Biochemist: The target is a bacterial DUF4258 domain-containing protein, with this sequence: MADIMSCPAKGMSEFLDIVRQNAEQRIVFSSHALDEMNAPDEMISTEEIKEVVFNGFMIEDYPHDRRGHSVLLGGKTSSCRVVHVVCAPKEEYLAIITAYVPSLEKWEAGLMKRRER

The starting minibinder is: SDDDDFIEELIEDLANKIIKFIKKIAKIAKKGDKKEAEKMLKHYLEQVKESLDSKEEIEKFKKKLKKKLKKVSDIDEEVKKLVKKLVDEVLKFD

Structure prediction before any mutation:
Amino acid sequence: MADIMSCPAKGMSEFLDIVRQNAEQRIVFSSHALDEMNAPDEMISTEEIKEVVFNGFMIEDYPHDRRGHSVLLGGKTSSCRVVHVVCAPKEEYLAIITAYVPSLEKWEAGLMKRRER
Amino acid sequence: SDDDDFIEELIEDLANKIIKFIKKIAKIAKKGDKKEAEKMLKHYLEQVKESLDSKEEIEKFKKKLKKKLKKVSDIDEEVKKLVKKLVDEVLKFD
Repeated sequence: MADIMSCPAKGMSEFLDIVRQNAEQRIVFSSHALDEMNAPDEMISTEEIKEVVFNGFMIEDYPHDRRGHSVLLGGKTSSCRVVHVVCAPKEEYLAIITAYVPSLEKWEAGLMKRRER
Repeated sequence: SDDDDFIEELIEDLANKIIKFIKKIAKIAKKGDKKEAEKMLKHYLEQVKESLDSKEEIEKFKKKLKKKLKKVSDIDEEVKKLVKKLVDEVLKFD
């Protein structure tokens, strides 16, 4: 039951393993991601990003993103808030494409499912 | 080789974004909240240090940022001095 309700396609757990393996080698924050992380009302830490990458769960999969296969991850951080991270594994590192604190305006309670418009 | 091109573009982009960020927080410093402005810049620079994980990359970034900062005319010289001090302090690599 839980696997059906929370599970994207089975290839997704293998992709998450690749994401985490690349993150263990090196995490590279794009200039866009750092700019968003430093928004005055967010101030997201690199520790929060790592917590989401290593302990979070997959929310959306983007296999055909122009920047390569990317994924939206989410999780509750040690700062007691949910943070969303879009990232893509590269050859020798994980690229952090963007990060933000999701809002209930765009996300259902629990912050794991996008609201219908 | 492709990795070298990516990191060079990242360094250039980061330097440009930090300059824009400094302009934003300069307003905070003028209003007398200099410690908050300093904290915000320090937070950003620490994250740059984590993204650029070699001494060579960090030194390239420092040089580009200081060069761009020298050319900006709409940032107070007192702010430029503080920025240079924070850059050297935070981006130390020993």

Structural biologist: All structures and effects on binding here are computed by structure prediction, not measured.

Biochemist: What does E to D at position 50, in the binder's second helix, do?

Structural biologist: Predicted binding is greatly reduced. Both side chains touch and hydrogen-bond to target T46, but only glutamate forms a salt bridge with target K50. Aspartate, one carbon shorter, probably cannot reach. The starting design remains the baseline.

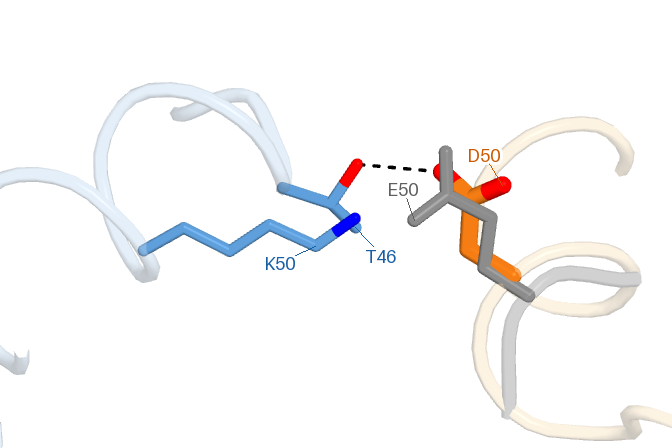
E to D at position 50 beside target T46 and K50, with the old side chain gray, the new one orange and target residues blue. Each close-up shows one of several predicted models, with close polar atoms joined by dashes; some don't hold up in repeat predictions, and the text doesn't count them.

Biochemist: How about K to P at position 17, F to D at position 21 and Y to F at position 44?

Structural biologist: This mutant's predicted binding is sharply reduced. Target D35 loses its salt bridge with binder K17 and its hydrogen bond with Y44, and gains a like-charged neighbor in D21. Proline may also distort the first helix. Any of these could contribute.

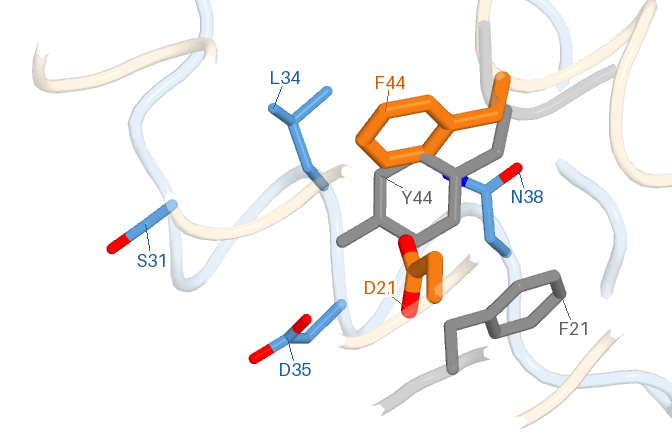
Y to F at position 44 and F to D at position 21, with target L34, D35 and N38.

Biochemist: And D to N at position 3 with I to Q at position 7?

Structural biologist: Predicted binding is much reduced. Neither new side chain makes steady contact, and binder L10 and L14 lose their packing around target S31. That apparently outweighs removing a negative charge near target E92.

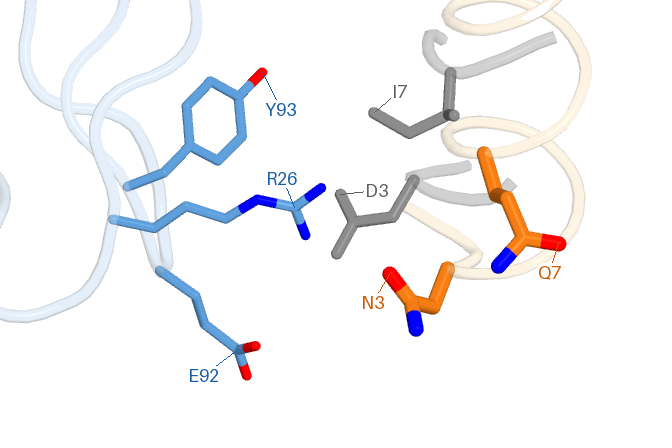
D to N at position 3 and I to Q at position 7, with target R26, E92 and Y93.

Biochemist: What about D to E at position 3 with F to S at position 21?

Structural biologist: They leave predicted binding heavily reduced. Binder E3 hydrogen-bonds to target E91 and Y93, though it sits near E91's like charge, and S21 loses phenylalanine's faint contact with target N38. Binder L14 and K17 let go of target S31, so the first helix seems to trade contacts in its middle for ones near its start.

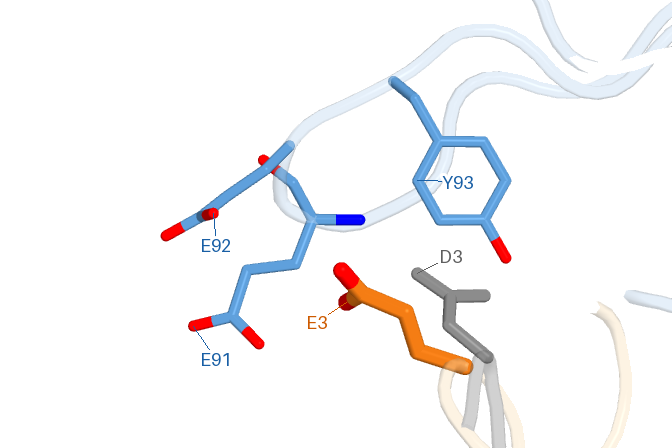
D to E at position 3 near target E91, E92 and Y93, with the old binder laid onto the new pose.

Biochemist: What follows from L to Y at position 14 and F to Y at position 21?

Structural biologist: Predicted binding is improved, and this mutant becomes the baseline. Y14 keeps leucine's contact with target S31, adds L34 and hydrogen-bonds to the backbone of F29. Y21 now rests against target N38 and bonds to its backbone. Tyrosine's pairing of a ring and a hydroxyl plausibly suits both sites, though their shares cannot be separated.

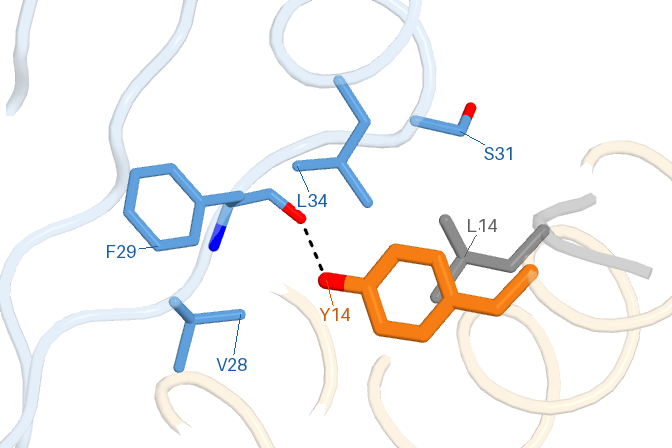
L to Y at position 14, with target F29, S31 and L34.

Biochemist: Take F to Y at position 6, Y to F at position 14 and L to F at position 52.

Structural biologist: Predicted binding is strongly reduced. Binder position 6 still lies against target Y93, and loop position 52 still only grazes R26. F14 packs against the target but has no hydroxyl for F29's backbone, making that lost bond the likeliest cause.

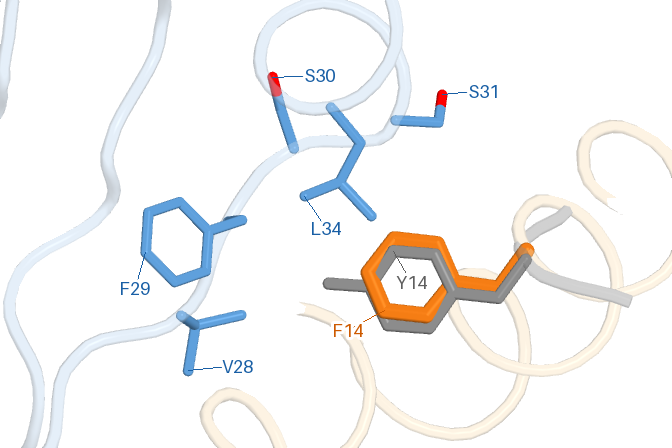
Y to F at position 14, with target F29, S31 and L34.

Biochemist: What happens with H to M at position 43 and S to L at position 51?

Structural biologist: Predicted binding is greatly reduced, and the binder cannot be placed reliably. In the baseline, H43 hydrogen-bonds to target N38 and I44, while S51 bonds to the backbone of the strand at F29. Neither replacement side chain could supply such bonds, but without a trustworthy pose that explanation is tentative.

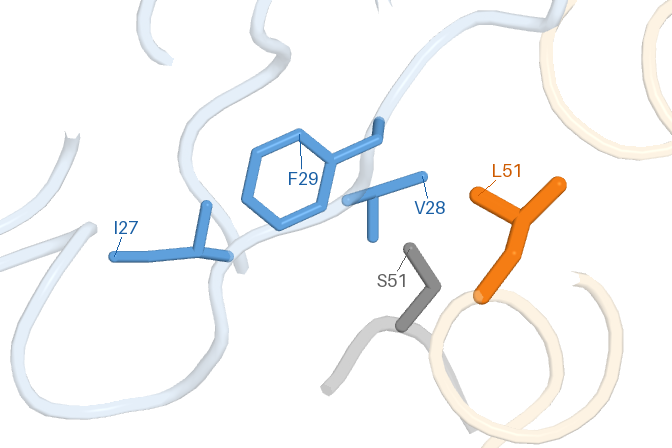
S to L at position 51, with target I27, V28 and F29.

Biochemist: And D to N at position 3 alone?

Structural biologist: Predicted binding is essentially unchanged, so the baseline stays. The like-charge pairing with target E91 disappears, and N3 makes no lasting contact. This points toward glutamine at position 7 as the earlier problem, although the baseline differed then.

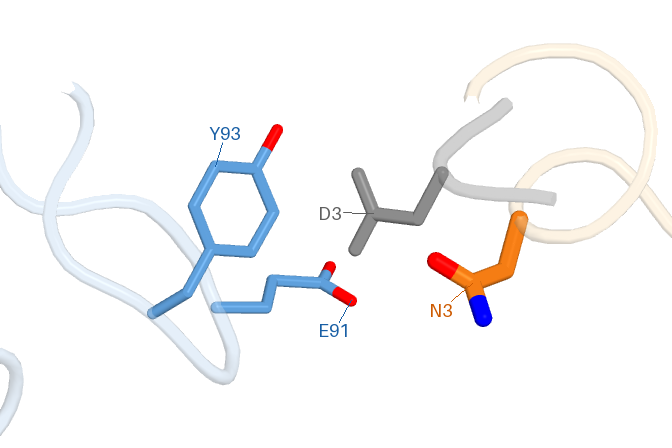
D to N at position 3, with target E91 and Y93.

Biochemist: How do D to V at position 13, Y to K at position 14 and E to L at position 50 fare?

Structural biologist: Together they give reduced predicted binding. Binder K14 keeps the bond to target F29's backbone but loses the ring's packing on S31 and L34. L50 adds contact with target I27 yet cannot form the salt bridge to K50, and V13 makes no steady contact. Both losses may matter.

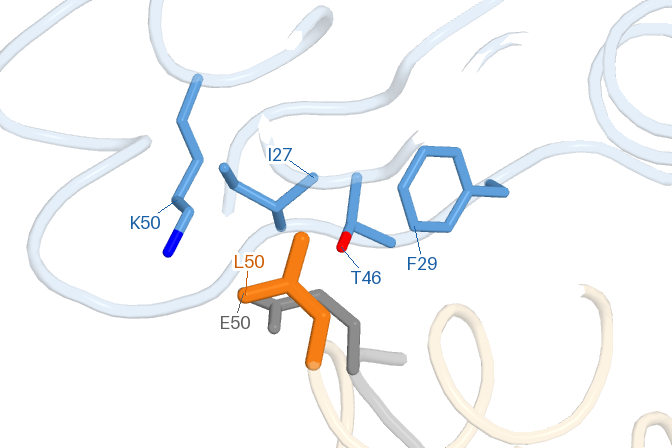
E to L at position 50, with target I27, F29, T46 and K50.

Biochemist: What of H to L at position 43, S to R at position 51 and E to K at position 57?

Structural biologist: Predicted binding is severely reduced, with no dependable pose. The histidine's hydrogen-bonding ring is gone, arginine may be too bulky for serine's place against the strand, and lysine puts a positive charge where binder E57 pairs with target R26. These are only possible reasons.

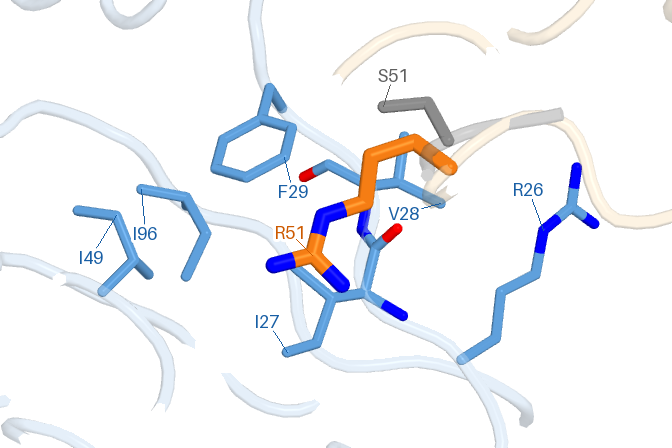
S to R at position 51 near target R26, I27, V28 and F29, with the mutant laid onto the baseline's pose.

Biochemist: Consider I to V at position 7 with D to W at position 53.

Structural biologist: Here predicted binding is much reduced. The smaller V7 loses isoleucine's contact with target V28. In the binder's loop, W53 lies against target Q25 and R26 but gives up the salt bridge to R26. Lost packing or tryptophan's bulk could be responsible, as could the charge change.

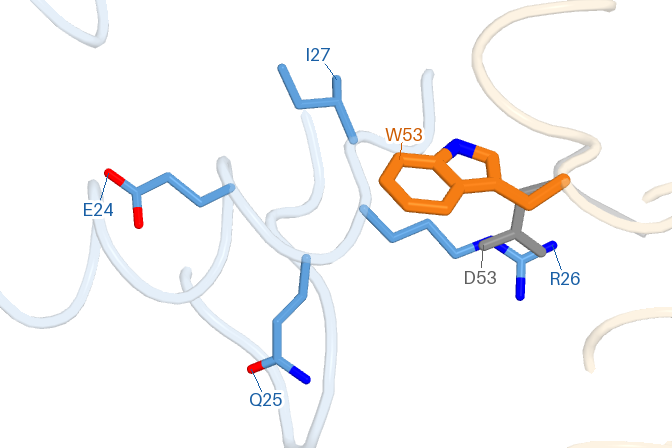
D to W at position 53, with target Q25 and R26.

Biochemist: And L to I at position 10 with E to D at position 57?

Structural biologist: Predicted binding is reduced. Binder D57 keeps the salt bridge with target R26, whereas I10 loses leucine's contact with S30 and merely brushes V28 and F29. Isoleucine's branching close to the backbone may fit this helix position less well.

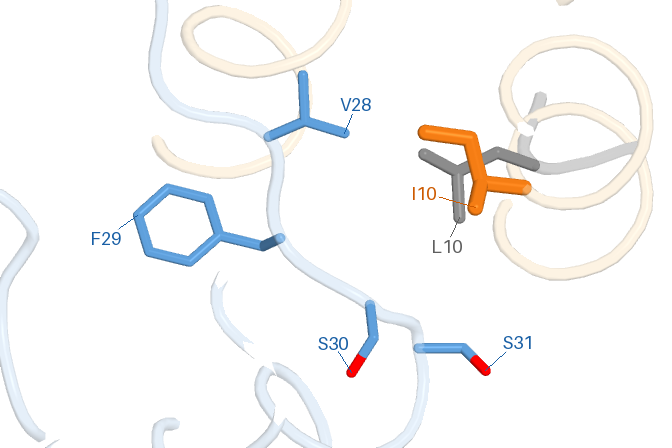
L to I at position 10, with target V28, F29 and S30.

Biochemist: What does Q to N at position 47 do?

Structural biologist: With this single mutation, predicted binding is improved, giving a new baseline. N47 keeps the hydrogen bond to target I44's backbone and gains contact with T46, while giving up L34, M37 and the bond to N38. Binder Y44 also settles against target D35. A shorter amide may let the second helix seat better, but the contacts alone do not explain the gain.

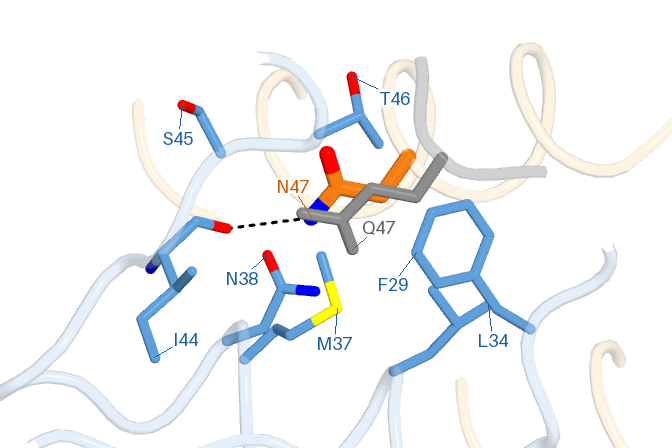
Q to N at position 47, with target L34, M37, N38, I44 and T46.

Biochemist: How about F to P at position 6, D to L at position 13 and E to R at position 50?

Structural biologist: That combination has reduced predicted binding. P6 loses the ring's contacts with target V28 and Y93, while position 13 still only skims S31. Binder R50 touches target T46 but cannot pair with the positive K50. Every replacement of E50 so far loses that bridge and fares worse.

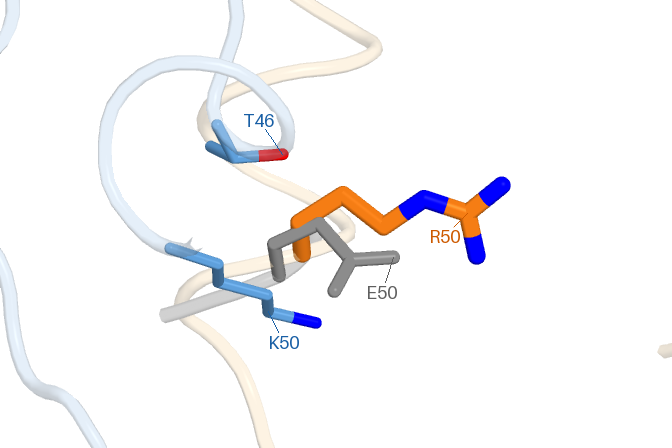
E to R at position 50, with target T46 and K50.

Biochemist: What about E to G at position 12, K to A at position 17 and D to T at position 53?

Structural biologist: Predicted binding is improved, and all three mutations enter the baseline. Position 12 has no steady contact either way, and T53 rests on target R26 as aspartate does in the preceding baseline. A17 gives up the salt bridge to target D35, so that bridge looks dispensable. Meanwhile binder L10, Y14 and N47 gain packing on target V28, F29 and M37, respectively. The helices may settle more snugly, but no one mutation can be credited.

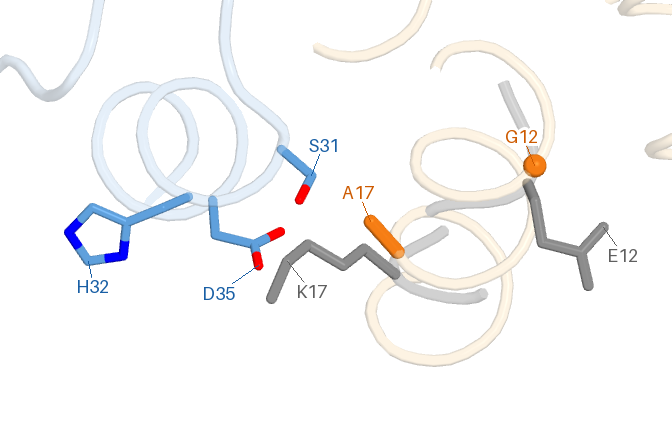
K to A at position 17 and E to G at position 12, with target S31, H32 and D35.

Biochemist: And F to V at position 6?

Structural biologist: Predicted binding stays about the same, and the baseline keeps phenylalanine. Valine loses target V28 and hardly reaches Y93, suggesting that the ring's packing contributes little.

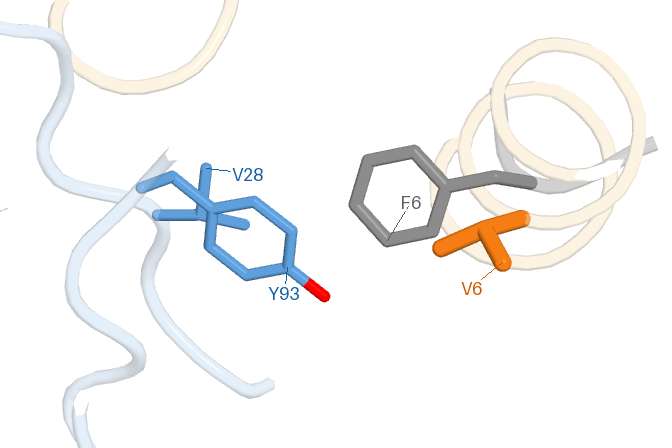
F to V at position 6, with target V28 and Y93.

Biochemist: What comes of A to V at position 17, Y to H at position 44 and E to Y at position 57?

Structural biologist: Predicted binding is greatly reduced. V17 gains contact with target S31, but H44 loses tyrosine's packing on L34 and its hydrogen bonds to D35 and N38. Y57 forfeits the salt bridge to target R26. Those losses are plausible causes, though neither is isolated.

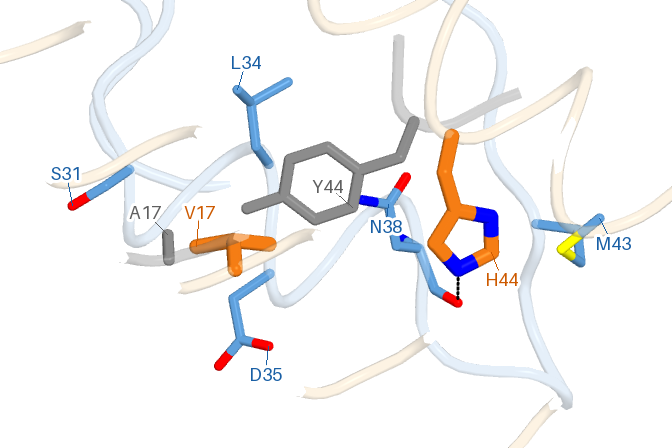
Y to H at position 44 and A to V at position 17, with target S31, L34, D35 and N38.

Biochemist: Which design comes out best?

Structural biologist: The baseline carrying G12, Y14, A17, Y21, N47 and T53. Its interface is confidently modelled, and its predicted binding is greatly improved over the start. Its sequence is: SDDDDFIEELIGDYANAIIKYIKKIAKIAKKGDKKEAEKMLKHYLENVKESLTSKEEIEKFKKKLKKKLKKVSDIDEEVKKLVKKLVDEVLKFD

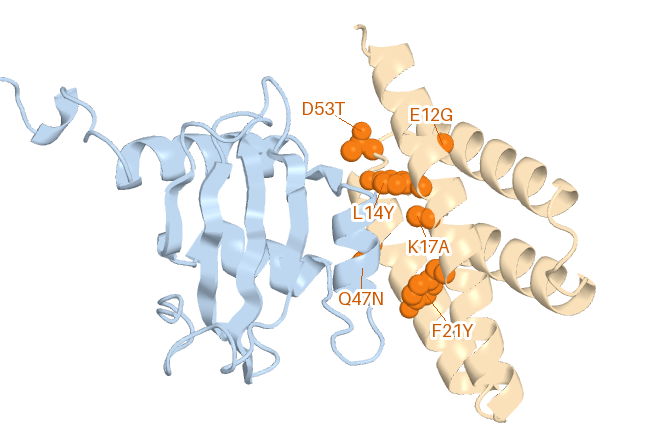
The final complex, with the target pale blue, the binder pale orange and side chains differing from the start as orange spheres.

Biochemist: So what does this target want from a binder?

Structural biologist: The predictions favor side chains that combine packing with hydrogen bonds, often to the target's backbone. On the binder's first helix, that means tyrosines at 14 and 21, reaching target F29 and N38, supported by I7 and L10. On the second, they favor H43 and Y44 around target N38, the short amide N47 at target I44, and a small, polar S51 against the strand. Binder E50 should stay long and acidic for target K50, and position 57 acidic for target R26. The cases for E50 and N47 are firmest, since single mutations support them.

Binder position 3 tolerates asparagine, position 6 tolerates valine, and position 17 can do without a charge. The predictions discourage proline in the first helix, bulk at 51 or 53, an acid facing target D35, and trading the key hydrogen bonds or salt bridges for hydrophobic contact alone.